Reshaping a nanobody against archaeal ribonuclease P protein component 1

The starting design was a 125-residue nanobody that sat against the strands and neighbouring loops of archaeal ribonuclease P protein component 1. All complexes described here were modelled, so every binding outcome is a prediction rather than a measurement.

Target sequence: MDTQWRCAKMEVVRMPWLAKNLHVVESTDSTLLGLEGTVVNETRNMILVRTTKGDKMLSKSIIRFTIDDSEIIDGQGVQQRPENRIHMNWRMN

Starting nanobody: QVQLVESGGGLVQPGGSLRLSCAASGFDFDDITMNWVRQPPGKGLEWVSDIRSDGSKTTYADSVEGRFTIIRDNDKKMVYLQMTSLKTEDTAVYYCARGPSGGRYYRYFTRESYEGQGTQVTVSS

Structure prediction before any mutation:
Amino acid sequence: MDTQWRCAKMEVVRMPWLAKNLHVVESTDSTLLGLEGTVVNETRNMILVRTTKGDKMLSKSIIRFTIDDSEIIDGQGVQQRPENRIHMNWRMN
Amino acid sequence: QVQLVESGGGLVQPGGSLRLSCAASGFDFDDITMNWVRQPPGKGLEWVSDIRSDGSKTTYADSVEGRFTIIRDNDKKMVYLQMTSLKTEDTAVYYCARGPSGGRYYRYFTRESYEGQGTQVTVSS
Repeated sequence: MDTQWRCAKMEVVRMPWLAKNLHVVESTDSTLLGLEGTVVNETRNMILVRTTKGDKMLSKSIIRFTIDDSEIIDGQGVQQRPENRIHMNWRMN
Repeated sequence: QVQLVESGGGLVQPGGSLRLSCAASGFDFDDITMNWVRQPPGKGLEWVSDIRSDGSKTTYADSVEGRFTIIRDNDKKMVYLQMTSLKTEDTAVYYCARGPSGGRYYRYFTRESYEGQGTQVTVSS
């Protein structure tokens, strides 16, 4: 209910993220702040991003991030497989 | 341990120039978008400029465009801000910061994003 409902108003949560640019805005892992990369895969709980130094597996539960300069997505609110997230009936409130 | 160490500030007359430096360590600098932000006396944080991790794109606040240039050196893990045509309004403490392009997102930066002590720039006539 919490973070999932806050994500419900964003168009970006209904879009595929594959091949789009991801930036980390906040994380419980402080070394990830400002990380940027291209999304190359997504699972229920993880996003794989390609960076200049290689591929990094990011846990959705520990990041707040953007996709192509989107609004900020709280990763805890988008812990679904991508096919479910894109077609999910997000509530407006 | 993440560290950002700013240097190169000083006292300069209007129209003068300075080059600020930021030495980074403790994270994968080559994967990180870097920003310059500043805090004028008695005011809140202002975004100045950012540079993508590979240096392929730079952006600037309207107030500094044409006068400031952000540069990075990934081999040395350094970010620079070349400042020219300085004005009294540029007086501030300058910090480098980790985060997505600050023009849209700098309000979400915390002291974790701009961890350094900053470097004072004073433009006075």

Numbering runs sequentially along each chain, without an antibody scheme. In the binder's first binding loop, CDR1, Asp31 and Thr33 formed backbone-to-backbone hydrogen bonds with target Glu36 and Gly34, while Asp28 and Asp30 made salt bridges with target Lys56 and Lys53. From CDR2, Arg52 lay against target His23 and Glu36. The long CDR3 reached target residues including Val25, Ser30, Asp69 and Ile72. Each variant was built on the best design so far, called the parent, and compared with it.

1. R107K/T110S, in CDR3, was expected to enhance affinity and became the parent. Neither position touched the target consistently before or after these conservative substitutions, and binder Glu112 lost its packing against target Leu33. The contacts did not explain the gain.

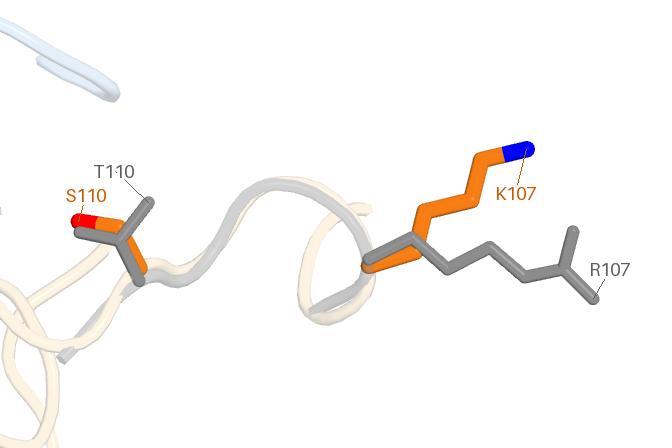
R107K/T110S, with no target residue near enough to draw; close-ups show old side chains in gray, new ones in orange and target residues in blue. These views use one predicted model apiece and draw its polar contacts as dashes; only those that persist from model to model count as bonds in the text.

2. With T33S/D54N/Y108S, one substitution in each loop, the modelled interface improved, and all three were carried forward. Binder Ser33 kept the hydrogen bonds to target His23 and Gly34 and gave up the one to Glu36, while adding packing on His23 and a bond to the Gly34 backbone. Binder Arg52 gained a hydrogen bond to target His23, perhaps because removing threonine's methyl group made room. Binder positions 54 and 108 let go of target Thr52 and Ile72, and binder Asp30 also lost contacts. No single substitution could be credited.

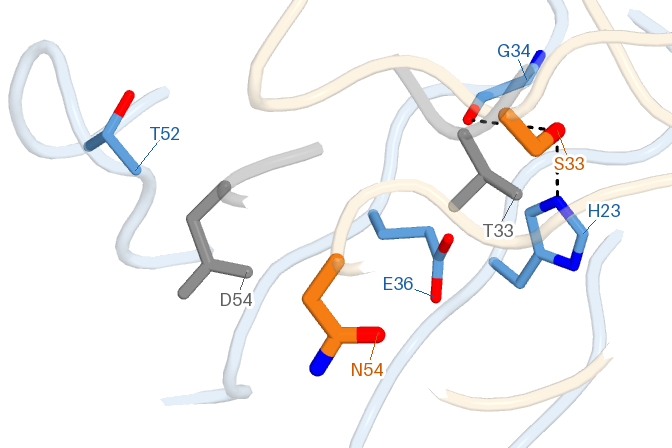
T33S/D54N beside target His23, Gly34, Glu36 and Thr52.

3. R52Q/K57Y/R98N was expected to reduce affinity sharply. In the parent's CDR2, Arg52 formed salt bridges with target Glu36 and Asp69, and Lys57 also paired with that aspartate. Gln52 merely rested against target Glu36, and Tyr57 made no lasting contact. Losing these charge pairs probably outweighed the hydrogen bonds from binder Asn98 to the backbone of target Ser30 and Leu33.

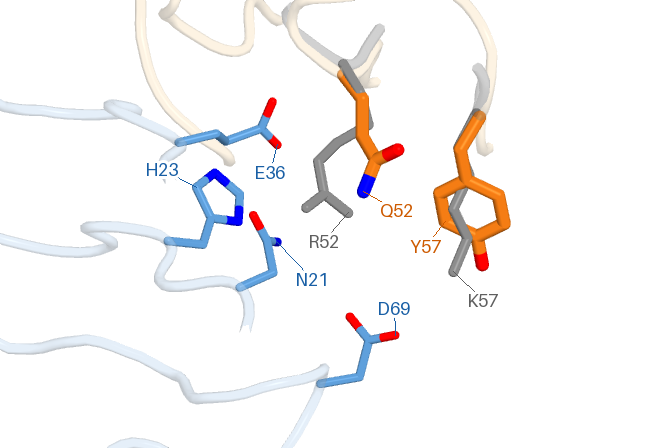
R52Q/K57Y with target Asn21, His23, Glu36 and Asp69.

4. The modelled interface deteriorated severely with D31N/G99P, and the nanobody could not be placed reliably. Binder Asp31 had hydrogen-bonded to both the side chain and backbone of target Thr52, while Gly99 in CDR3 only grazed target Leu33 and Gly34. A neutral amide may have suited the threonine's loop less well, or proline may have distorted CDR3.

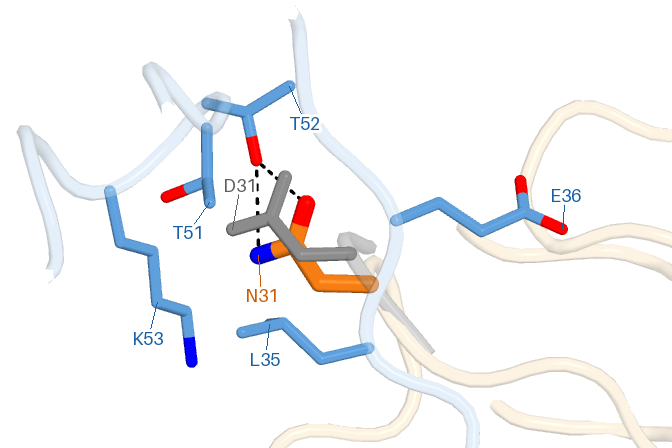
D31N among target Leu35, Glu36, Thr51, Thr52 and Lys53.

5. I32D/K57G brought a large drop in expected affinity and left the binding geometry uncertain. Binder Ile32 had covered target Gly34 and Leu35, where burying a carboxylate would probably be costly. Glycine at binder position 57 also removed the side chain that paired with target Asp69, so either change could have been responsible.

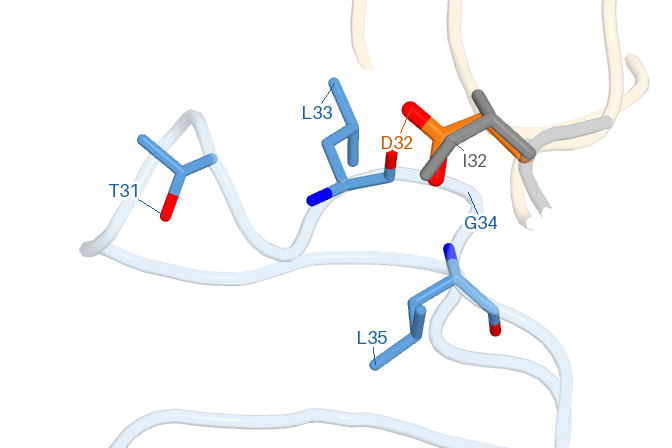
I32D near target Thr31, Leu33, Gly34 and Leu35.

6. F109L, in CDR3, improved the modelled interface and was kept in the new parent. Neither phenylalanine nor leucine engaged the target steadily, but nearby binder Lys107 now packed against target Glu26. The smaller side chain may have helped indirectly by letting the loop settle differently.

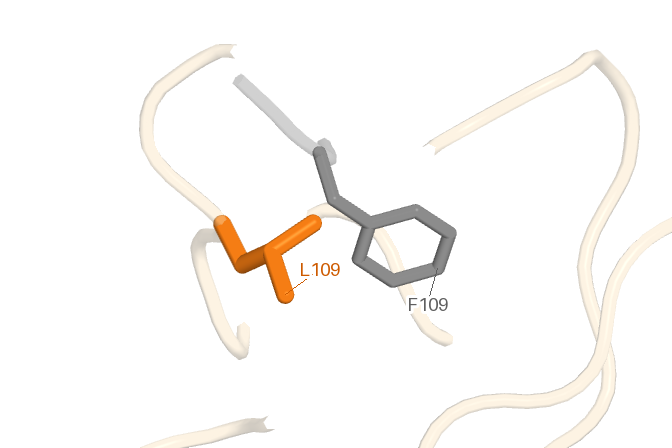
F109L, with no target residue close enough to show.

7. On its own, D28I in CDR1 was expected to reduce affinity greatly. Both side chains lay against target Lys53, so the contacts offered no direct explanation. A plausible reading is that aspartate complemented the positive charge of this exposed loop, which isoleucine could not do.

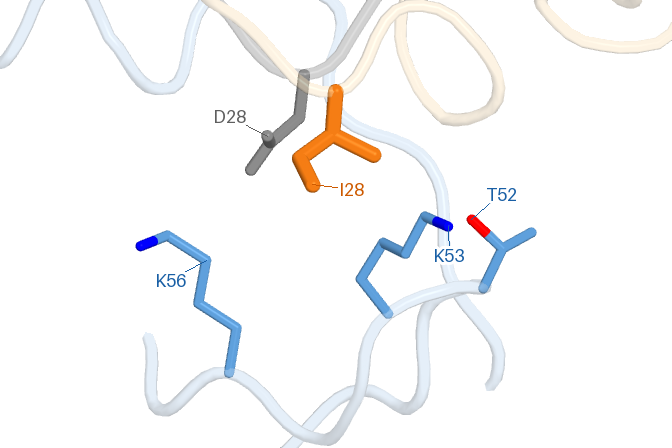
D28I alongside target Thr52, Lys53 and Lys56.

8. D28Y/S33N/R52S caused a steep deterioration, with no dependable model of the complex. The substitutions removed the acid near target Lys53, enlarged the small residue beside target His23 and took away the arginine that bridged target Glu36 and Asp69. Their effects could not be separated.

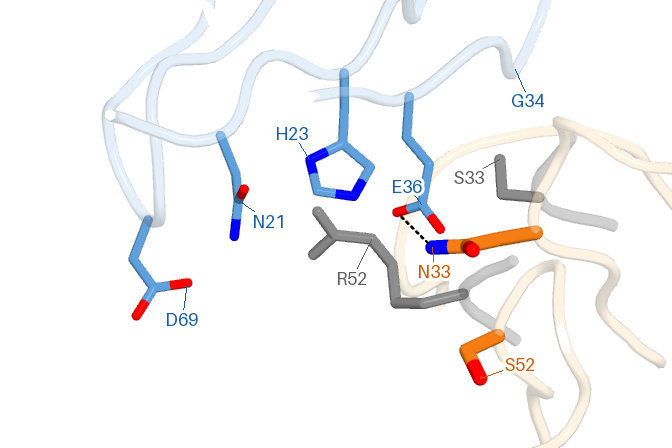
S33N/R52S facing target Asn21, His23, Gly34, Glu36 and Asp69.

9. For D28I/S33M/R52V, predicted affinity fell far below the parent's, and no clear binding arrangement emerged. The same three binder positions now carried hydrophobic side chains, which presumably could not replace the hydrogen bonds and charge pairs on this polar surface.

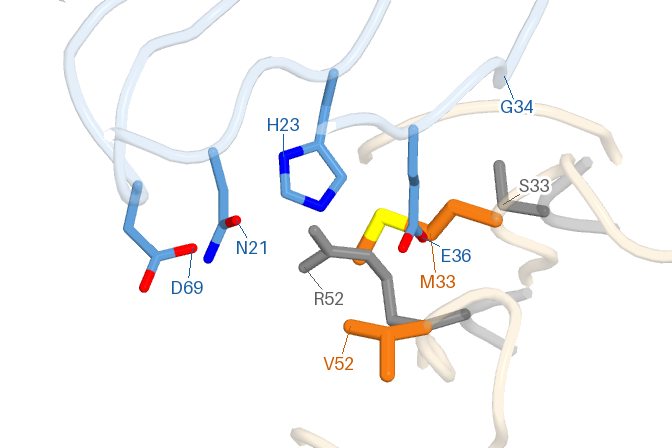
S33M/R52V with target Asn21, His23, Gly34, Glu36 and Asp69.

10. Y105F/K107V, in CDR3, was expected to reduce affinity. Binder Phe105 still leaned on target Ile72, and Val107 on target Glu26, so lost packing did not account for the result. The missing positive charge near that glutamate may have mattered, as may the missing tyrosine hydroxyl.

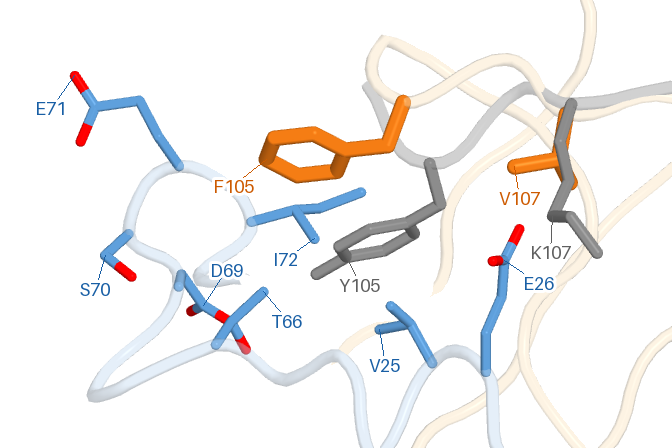
Y105F/K107V and nearby target residues, including Glu26, Asp69 and Ile72.

11. The single substitution R52H made the modelled interface deteriorate markedly. Histidine still touched target Glu36 but lost both of arginine's salt bridges and its contacts with target His23. Binder Ser53 and Lys107 lost packing too. Shorter and mostly neutral, histidine apparently lacked the reach and charge this site called for, consistent with the other replacements at position 52.

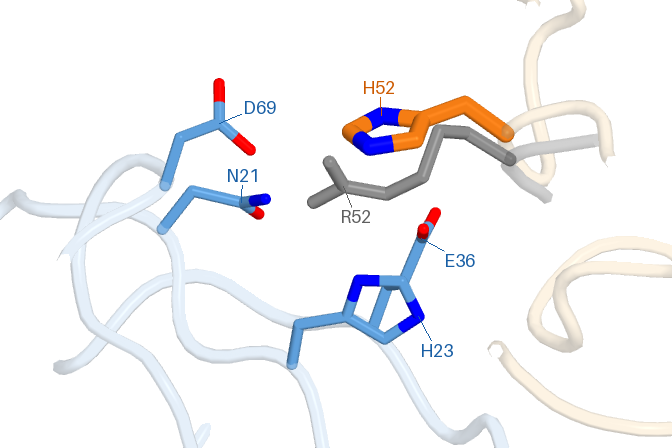
R52H opposite target Asn21, His23, Glu36 and Asp69.

12. D31T/S33N/R104S was expected to cut affinity heavily, and the nanobody's placement became unreliable. Binder Arg104 had no stable target partner in the parent. Suspicion therefore fell on the CDR1 substitutions, at positions that had held the target's Gly34 to Glu36 strand, although neither was isolated.

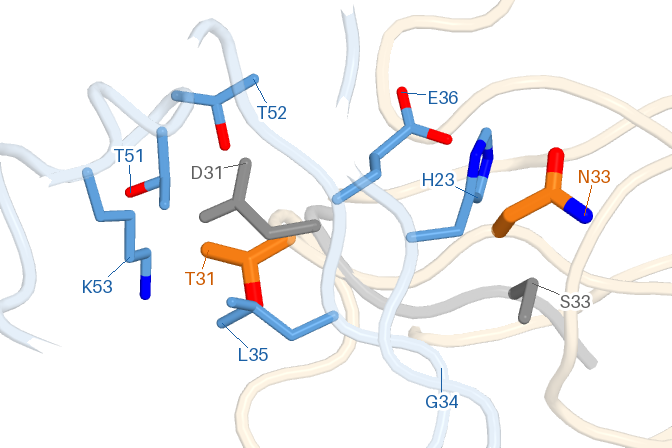
D31T/S33N with target residues including His23, Gly34, Glu36 and Thr52.

13. With S33Q alone, the modelled interface deteriorated substantially. Glutamine preserved hydrogen bonds to target His23 and Gly34, but lost serine's packing on His23 and its extra bond to the Gly34 backbone. Binder Arg52 also lost hold of target His23, and binder Lys77 came near the like-charged target Lys53. The longer side chain seemed to disrupt its neighbours, and new CDR3 contacts did not compensate.

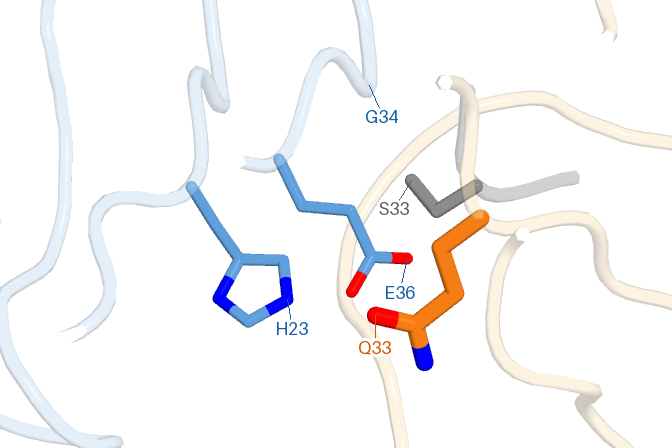
S33Q next to target His23, Gly34 and Glu36.

14. A large reduction in affinity was predicted for S33T/S53R/R104E. Binder Arg53 made new hydrogen bonds to target Asn21 and Thr38, while position 104 remained without a steady partner. However, binder Thr33 kept only its backbone bond to target Gly34, and binder Ile32 and Pro100 lost packing on target Gly34 and His23. The added bonds may have come at the expense of the central fit.

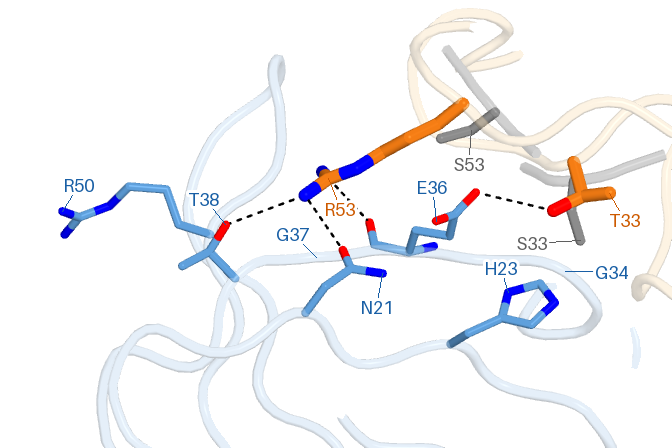
S53R/S33T with target residues including Asn21, His23, Gly34, Glu36 and Thr38.

15. D31N/S33N was expected to weaken binding drastically and gave no trustworthy bound orientation. Both CDR1 positions stayed polar, which suggested that polarity alone was insufficient. The charge beside target Thr52, the small size beside target His23, or both, probably mattered.

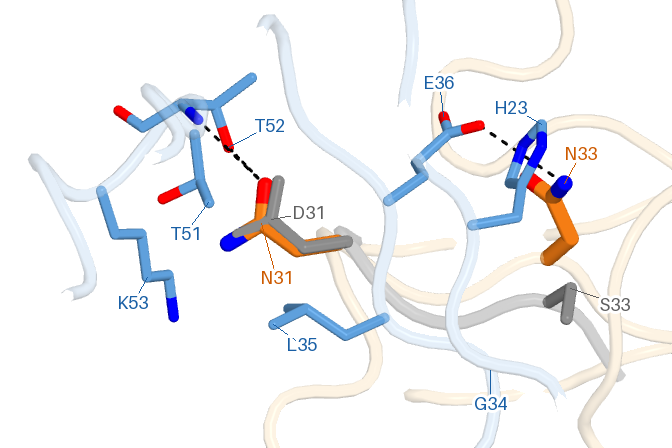
D31N/S33N near target residues including His23, Gly34, Thr51 and Thr52.

16. S33T/Y106L led to a major deterioration of the modelled interface. Binder Thr33 hydrogen-bonded to target Glu36, as in the starting design, while binder Arg52 lost its hydrogen bond to target His23 and its packing on Glu36. This partly reversed the changes in variant 2 and again pointed toward serine. Binder position 106 had no persistent contact either way, though an indirect effect remained possible.

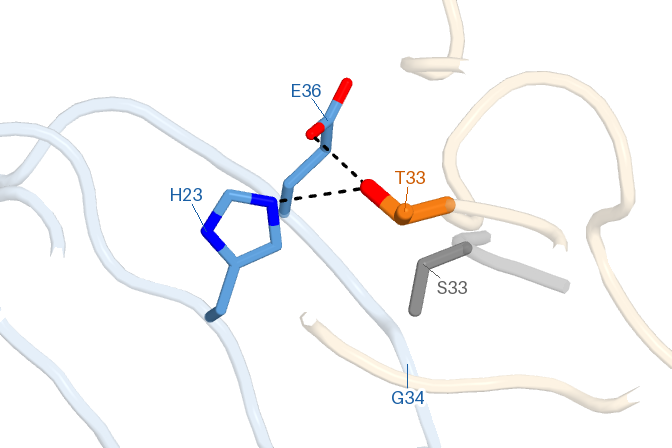
S33T beside target His23, Gly34 and Glu36.

The best design was variant 6, carrying T33S/D54N/R107K/Y108S/F109L/T110S. Its interface was modelled with confidence, and its expected affinity was far better than that of the starting nanobody.

Final sequence: QVQLVESGGGLVQPGGSLRLSCAASGFDFDDISMNWVRQPPGKGLEWVSDIRSNGSKTTYADSVEGRFTIIRDNDKKMVYLQMTSLKTEDTAVYYCARGPSGGRYYKSLSRESYEGQGTQVTVSS

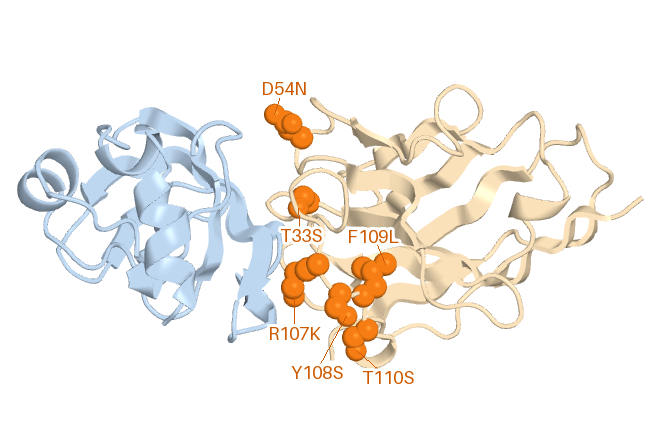
The final complex, with the target in pale blue, the binder in pale orange and side chains that differ from the start as orange spheres.

Overall, the predictions favored a binder whose CDR1 paired with the backbone of target Gly34 and Glu36. That meant Asp31 to hydrogen-bond with target Thr52, hydrophobic Ile32 over target Leu35, and small, polar Ser33 beside target His23. In CDR2, they favored a long, positive Arg52 spanning target His23, Glu36 and Asp69, supported by binder Ser53 and Lys57. Around this centre, binder Asp28 met target Lys53, binder Tyr105 covered target Ile72, and binder Lys107 lay against target Glu26.

Among the contact residues, single substitutions made the clearest case for binder Asp28, Ser33 and Arg52; the evidence for the others came from combined changes. The predictions argued against enlarging binder position 33, shortening or neutralizing Arg52, and trading complementary charges for hydrophobic side chains. They left room for conservative changes at CDR3 positions with no direct hold on the target, such as 109.